# Shaping a minibinder against a thioesterase-like protein

The starting design is a helical, 84-residue minibinder that sits against a loop and neighboring strands of its target, a fluoroacetyl-CoA-specific thioesterase-like domain-containing protein from Gammaproteobacteria.

Target: MPTEKKLEKGVTYERNFEVLANKTANYFSESDFEKYAEVLATPFLIADMEKVCAELMKPLLIDDEVSVGAHIDVRHIAPTGVNARYTVKATFEKKRWGLYTFSVEAKDSVGVIGSGLIVRAIGSNYKILQRASLAV

Starting design: SEENSVEFVEELARLIAADPENADKYSQRLIDHINRAKSPEEFARLLRTALKLLSPEDRAALEFHLMQNPEFVEVTSRVFAEFQ

In silico complex, binder last:
């Protein structure tokens, strides 16, 4: 007998990453005179945090469903250099209104580099694209 | 009837606050009911009814879900602006 899939509070998933040369703020630079430090840029840390949360949600998805971001409240408090490694860990905290709240923490070899909350939802890919088509 | 429909929305909204362990079930039923409205006027009436009883956090969650419905997105935006 199939049972309704759900996430248990406190379930975790952790993944290792490496700071790639193209994952610094220089990725967004528009000229040779717009230079940034050779460290992991915050948008890419957040993307990795979203990826880790999405992995926890993967078993919940049926048919054409996908998970999507709904809210991000994250602090990035320490730099990690290109070629260094870091981990991202997500912990499922609660589900309310079909919104899944995760706590996230990232660490490099020195210590914590970022932490916060990420909220994700589940939706039909078809319906998401249909809604998105309203924008011109 | 419309009075029964409004009463159903009110009951679900109260249950979401009063029974947090089952709130996810009640909120899904509330979303589904509002989205089954047959007119913009009915949609707006049901939405306003829910908003009067929901906490600010639950209002934000309802807004997220209703903004996904292309049929009533303009009505959703207008009604939430009234409750700012």
């Amino acid at each position: 007998m199939p049972t309704e899939k759900k996430l248990e509070k406190g379930v975790t998933y952790e993944r290792n990453f490496e700071v790639l040369a193209n994952k610094t703020a220089n990725y967004f630079s528009e000229s040779d005179f717009e230079k940034y430090a050779e460290v992991l840029a915050t948008p890419f840390l957040i993307a990795d945090m979203e990826k880790v949360c999405a992995e926890l949600m993967k078993p919940l998805l049926i048919d054409d469903e996908v998970s999507v971001g709904a809210h991000i409240d994250v602090r990035h408090i320490a730099p990690t250099g290109v070629n260094a490694r870091y981990t991202v860990k997500a912990t499922f905290e609660k589900k309310r209104w079909g919104l899944y709240t995760f706590s996230v923490e990232a660490k490099d070899s020195v210590g914590v580099i970022g932490s916060g909350l990420i909220v994700r939802a589940i939706g039909s890919n078809y319906k998401i694209l249909q809604r998105a088509s309203l924008a011109v | 009837s419309e009075e029964n429909s409004v009463e159903f929305v009110e009951e679900l909204a109260r249950l979401i606050a009063a029974d947090p362990e089952n709130a996810d079930k009640y909120s899904q039923r509330l979303i589904d009911h509002i989205n089954r409205a047959k007119s913009p006027e009915e949609f707006a009436r049901l939405l306003r009814t829910a908003l009067k009883l929901l906490s600010p956090e639950d209002r934000a969650a309802l807004e997220f879900h209703l903004m996904q419905n292309p049929e009533f997105v303009e009505v959703t935006s207008r009604v939430f602006a009234e409750f700012q």

Binder helices 1, 2 and 4 surround the target's loop residue Trp97, while acidic binder side chains pair with the target's Lys94, Lys95 and Arg96. Farther along, the binder reaches a nonpolar strand surface and a target helix bearing Arg131 and Leu134.

All structures and outcomes here are computed predictions, not measurements. Each step changes the binder and is compared with the baseline, the best design so far.

## Step 1: D58F

Q: Asp58, in binder helix 4, forms a salt bridge with the target's Arg96 and both hydrogen-bonds to and packs against its Trp97. What does D58F do?

A: Predicted affinity falls. Phe58 keeps only the packing. The binder's Glu57 picks up Arg96, and its Asp24 and Leu30 touch Trp97, but these apparently cannot replace the aspartate's polar bonds.

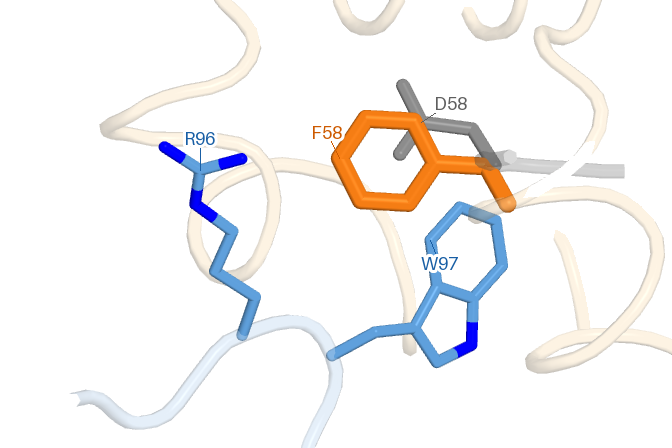
D58F beside Arg96 and Trp97, with the old side chain gray, the new one orange and target residues blue. Here and below, any dashes link polar atoms that lie close in one sampled model; the discussion ignores those that don't recur across predictions.

## Step 2: D24E and F64W

Q: Asp24, in helix 2, packs and pairs with the target's Lys95 and hydrogen-bonds to the backbone of Trp97 and Gly98. Phe64, in helix 4, lies on the target's Ala70, Leu99 and Ala121. How do D24E and F64W fare together?

A: Computed binding goes up, and both changes enter the baseline. Glu24 loses the salt bridge but keeps the backbone bonds and packs along Lys95, Arg96 and Trp97. Trp64 extends to the target's Val68, plausibly covering more nonpolar surface. This step alone cannot divide the credit.

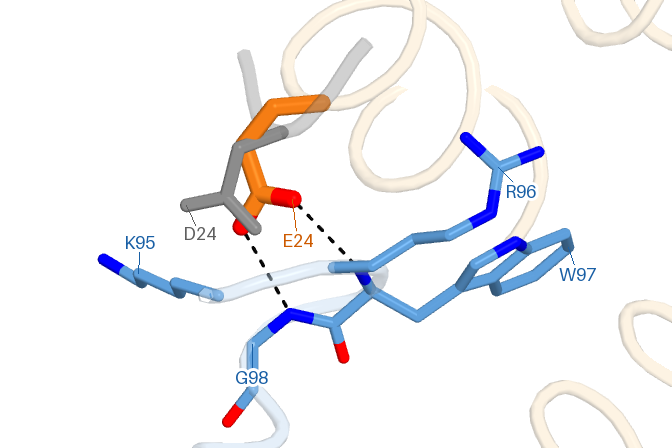
D24E with the target's Lys95, Arg96, Trp97 and Gly98.

## Step 3: M67T

Q: Met67, in helix 4, hydrogen-bonds through its backbone to the target's Arg131. What follows from M67T?

A: The change is computed to be unfavorable. Thr67 keeps that bond, so the contacts offer no explanation. Threonine's branched side chain may suit the helix less well.

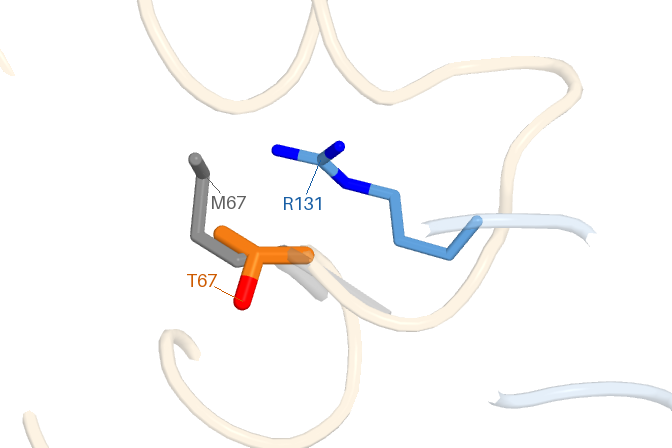
M67T next to the target's Arg131.

## Step 4: E24D

Q: Glu24 lies along the target's Lys95 to Trp97 and bonds to the loop backbone. What happens when E24D restores aspartate?

A: Predicted affinity is essentially unchanged, and the baseline keeps Glu24. Asp24 packs only on Lys95 but retains the backbone bonds. Either acid seems to serve, which points to Trp64 as the source of the gain in step 2.

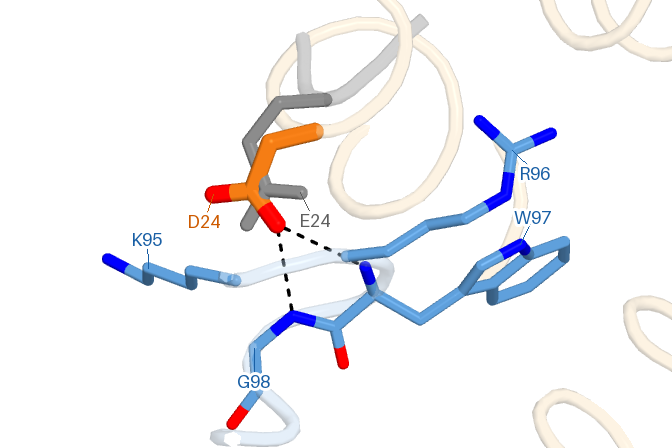
E24D with the target's Lys95, Arg96, Trp97 and Gly98.

## Step 5: E24K

Q: E24K reverses the charge of the side chain that bonds to the backbone of the target's Trp97 and Gly98. With what result?

A: The design is expected to be a weaker binder. Lys24 finds no lasting contact, although the binder's Pro20 gains a backbone hydrogen bond to Arg96. Lysine cannot accept hydrogen bonds as a carboxylate does, and the target's Lys95 and Arg96 probably repel it.

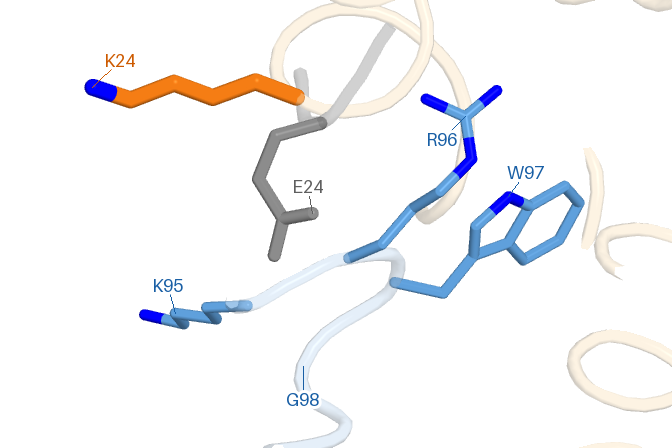
E24K with the target's Lys95, Arg96, Trp97 and Gly98.

## Step 6: S27M

Q: Ser27, in helix 2, rests against the target's Trp97. How does the longer side chain of S27M fare?

A: Predicted affinity drops sharply. The complex cannot be modelled with confidence, so the new contacts are unknown. Methionine may crowd the space that Trp97 occupies.

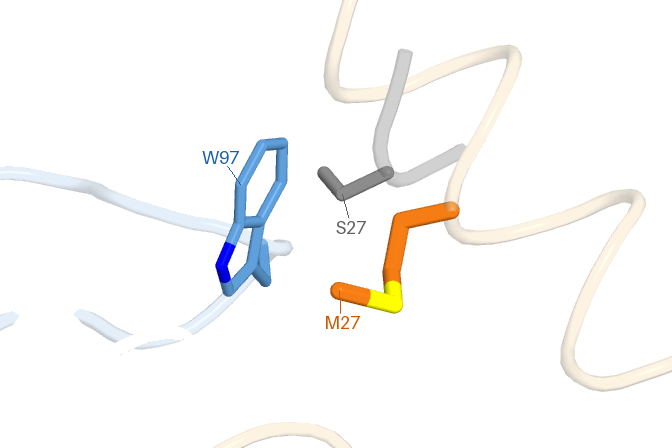
S27M beside the target's Trp97.

## Step 7: I16A

Q: Ile16, in helix 1, also packs against the target's Trp97. What is the effect of trimming it with I16A?

A: Computed binding holds about level, and Ile16 stays. Ala16 gives up the packing, as does the binder's His65, but its backbone hydrogen-bonds to the target's Arg96. The new bond may offset the losses.

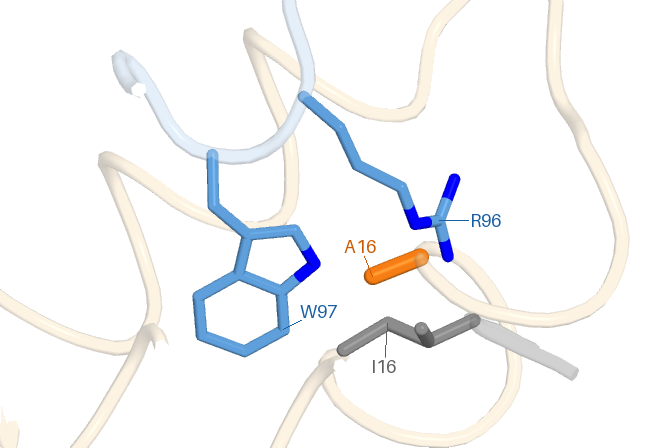
I16A near the target's Arg96 and Trp97.

## Step 8: E24D and A61D

Q: Glu24 grips the target's loop backbone, and Ala61, in helix 4, touches its Trp97. What comes of combining E24D with A61D?

A: The pair is computed to be strongly unfavorable. Asp24 keeps the backbone bonds and pairs with Lys95. Asp61 pairs with Arg96 and packs on Trp97 and Leu99, while the binder's Glu57 switches from Lys94 to Arg96. Since E24D alone is neutral, A61D is the likely cause: burying a charge against nonpolar groups may cost more than its salt bridge returns.

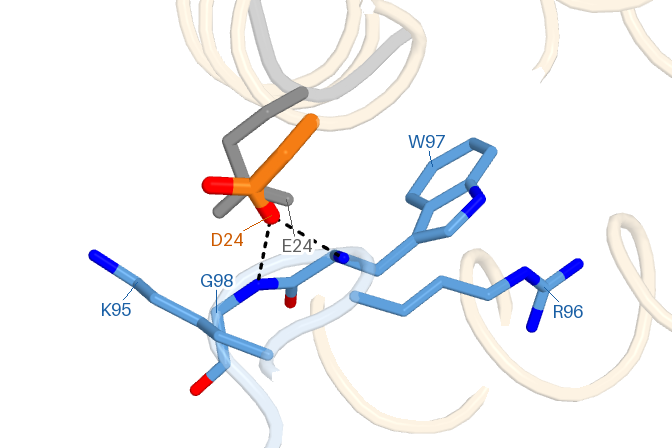
E24D with the target's Lys95, Arg96, Trp97 and Gly98.

## Step 9: I31V

Q: Ile31, in helix 2, contacts the target's Trp97. What does shortening it through I31V do?

A: Predicted affinity barely moves, so the baseline stands. Val31 still reaches Trp97, suggesting that isoleucine's extra carbon adds little.

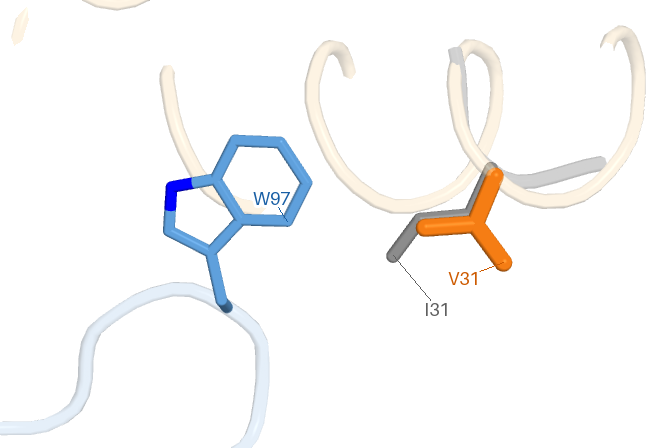
I31V beside the target's Trp97.

## Step 10: A23V

Q: Ala23, in helix 2, only grazes the target's Arg96. What happens with A23V?

A: Predicted affinity rises substantially, and Val23 joins the baseline. It packs against Arg96. Arginine has a hydrocarbon stem beneath its charged tip, and valine probably covers this while leaving the tip free to pair with the binder's Asp58.

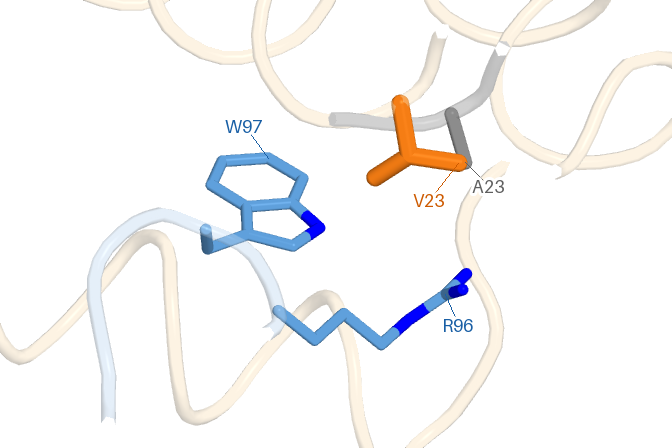
A23V with the target's Arg96 and Trp97.

## Step 11: L62A

Q: Leu62, in helix 4, lines the pocket around the target's Trp97. How does L62A turn out?

A: Computed binding goes down. Ala62 still touches Trp97, but the smaller side chain probably leaves a looser fit around the ring.

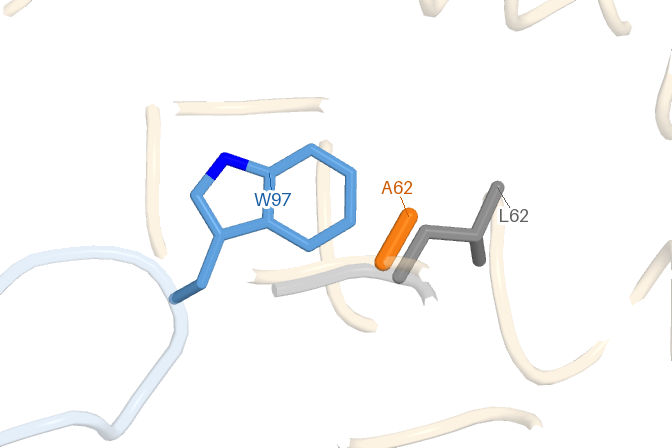
L62A beside the target's Trp97.

## Step 12: D58S and A61I

Q: Asp58 bonds to the target's Arg96 and Trp97, and Ala61 sits against that tryptophan. What do D58S and A61I do together?

A: The design is expected to be a much weaker binder, and no reliable binding arrangement emerges. Lost charge at 58, added bulk at 61 or both could be responsible.

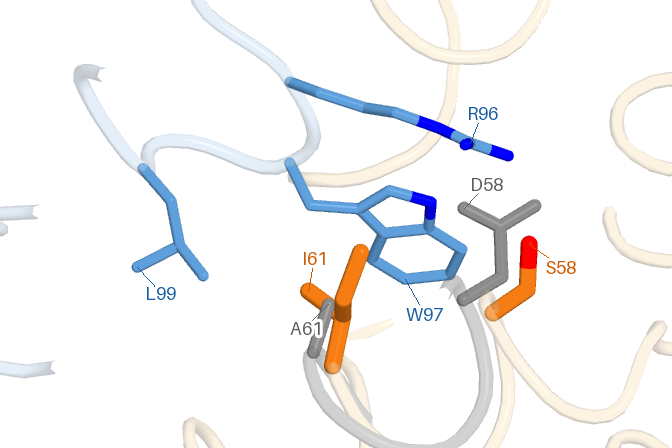
D58S and A61I with the target's Arg96, Trp97 and Leu99.

## Step 13: D58E and L62F

Q: D58E lengthens the acid that bonds to the target's Arg96 and Trp97, while L62F puts a ring where leucine packs on Trp97. What is the outcome?

A: Predicted affinity decreases steeply. Glu58 keeps the salt bridge but loses the hydrogen bond to Trp97. Both new residues pack on that ring, yet the binder's Val23 comes off Arg96. Either enlargement might distort the fit.

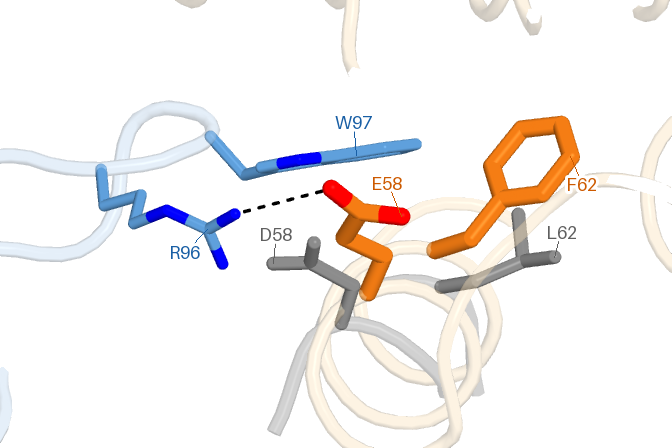
D58E and L62F with the target's Arg96 and Trp97.

## Step 14: S27T and Q68N

Q: Ser27 touches the target's Trp97, while the binder's Gln68, in helix 4, only brushes its Arg131. How do S27T and Q68N fare?

A: Together they are computed to be unfavorable. Thr27 and Asn68 keep similar contacts, and the binder's Ile16 gains a backbone bond to Arg96. However, its Val23, Pro70 and Val73 lose their packing on Arg96, Leu134 and Arg131, respectively. This suggests that the binder shifts, though neither change can be singled out.

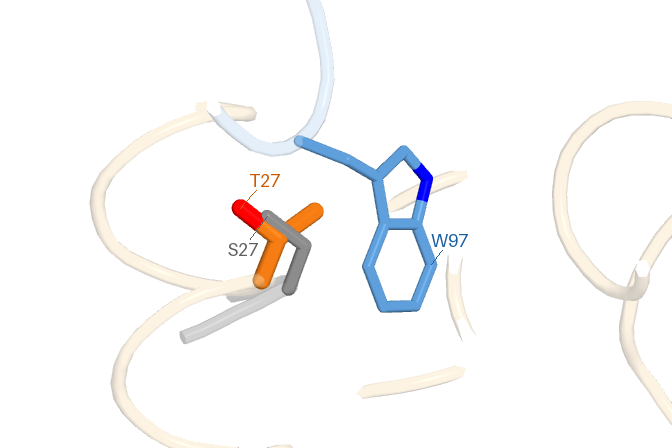
S27T beside the target's Trp97.

## Step 15: D58L and A61R

Q: Asp58 anchors the target's Arg96 and Trp97, with Ala61 packed on Trp97 one turn away. What follows from D58L and A61R?

A: Computed binding goes far down, and the binder's placement becomes uncertain. Leucine cannot make aspartate's polar bonds, and arginine brings bulk and positive charge near Arg96. Either might explain the result.

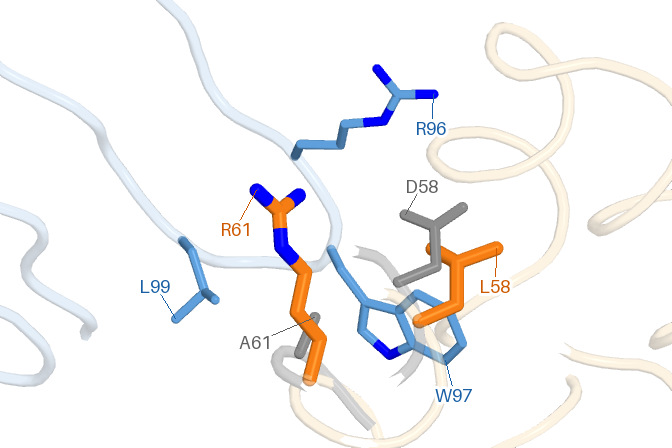
A61R and D58L with the target's Arg96, Trp97 and Leu99.

## Step 16: A61M and V73I

Q: Ala61 meets the target's Trp97, and Val73, in helix 5, packs on its Arg131. What happens with A61M and V73I?

A: Predicted affinity falls a long way. Met61 reaches Arg96, Trp97 and Leu99, and Ile73 stays on Arg131, so lost contacts are not the explanation. Crowding at 61 would fit the earlier steps, but V73I may also contribute.

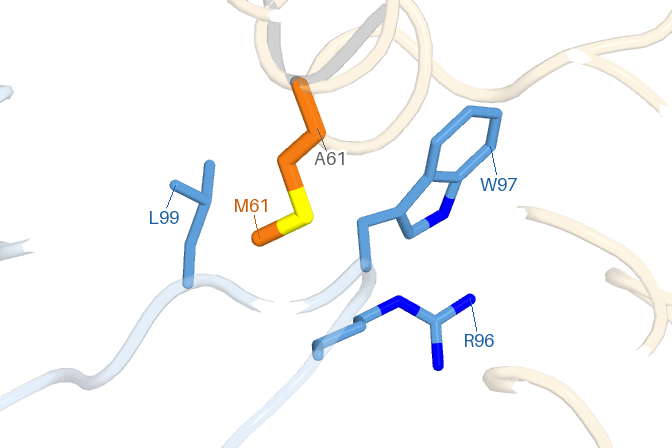
A61M with the target's Arg96, Trp97 and Leu99.

## Step 17: L62W

Q: Leu62 packs on the target's Trp97. What does L62W, a second tryptophan, do here?

A: The change is computed to be highly unfavorable, leaving no dependable model of the complex. The bulky ring probably takes up room that Trp97 needs.

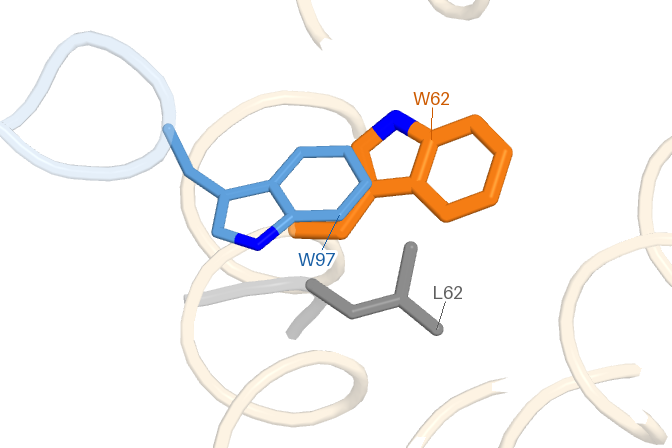
L62W beside the target's Trp97.

## Step 18: E24Y

Q: Glu24 packs along the target's loop and bonds to the backbone of Trp97 and Gly98. How does the aromatic side chain of E24Y compare?

A: A much weaker binder is expected. Tyr24 makes no persistent contact, although the binder's Val23 now touches Trp97. As with lysine, losing the carboxylate's backbone bonds is the likely cost.

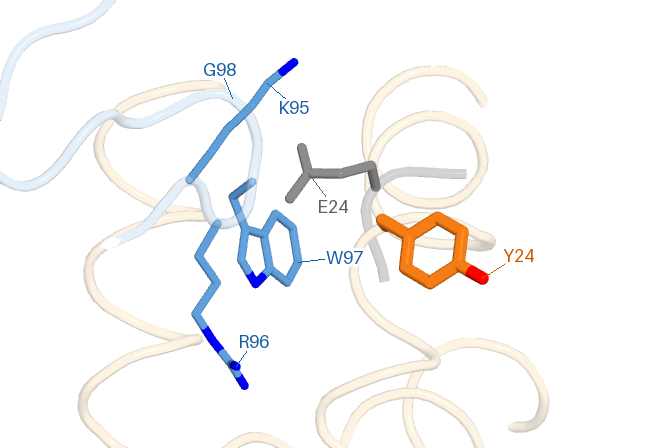
E24Y with the target's Lys95, Arg96, Trp97 and Gly98.

## Step 19: V23I and L62F

Q: Val23 lies on the target's Arg96, and Leu62 on its Trp97. What comes of V23I with L62F?

A: Predicted affinity decreases. Ile23 touches both Arg96 and Trp97, and Phe62 remains on Trp97. Phe62 also features in the loss at step 13, which makes it a suspect, but neither change is tested alone.

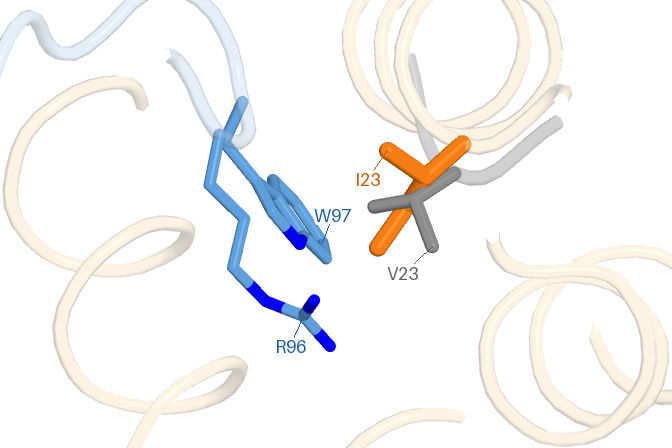
V23I with the target's Arg96 and Trp97.

## The final design

The best design overall carries A23V, D24E and F64W. Its interface is modelled with confidence, and its predicted affinity is far above that of the start.

Final design: SEENSVEFVEELARLIAADPENVEKYSQRLIDHINRAKSPEEFARLLRTALKLLSPEDRAALEWHLMQNPEFVEVTSRVFAEFQ

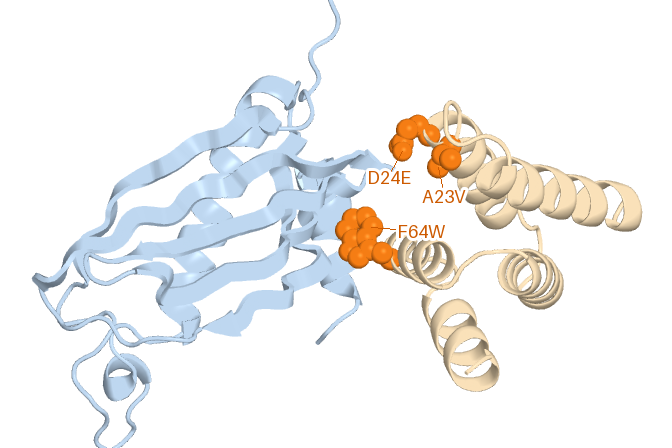
The final complex, with the target pale blue, the binder pale orange and side chains that differ from the start as orange spheres.

## What this target wants from a binder

The predictions favor a snug pocket for the target's Trp97, with small binder residues at 27 and 61 and leucine at 62. Binder positions 16 and 31 tolerate the smaller side chains tried.

At the pocket's rim, they favor either acid at binder position 24 to hold the target's loop backbone, aspartate at 58 to engage both Arg96 and Trp97, and valine at 23 to pack on Arg96. Beyond it, tryptophan at 64 appears to suit the target's Ala70, Leu99 and Ala121, while the binder's Met67, Pro70 and Val73 hold the helix bearing Arg131.

They argue against removing either rim acid, putting threonine at 67, shrinking Leu62 or adding bulk at 27, 61 or 62, although the evidence at 61 comes only from paired changes. Extra contacts, even salt bridges, do not by themselves raise predicted affinity.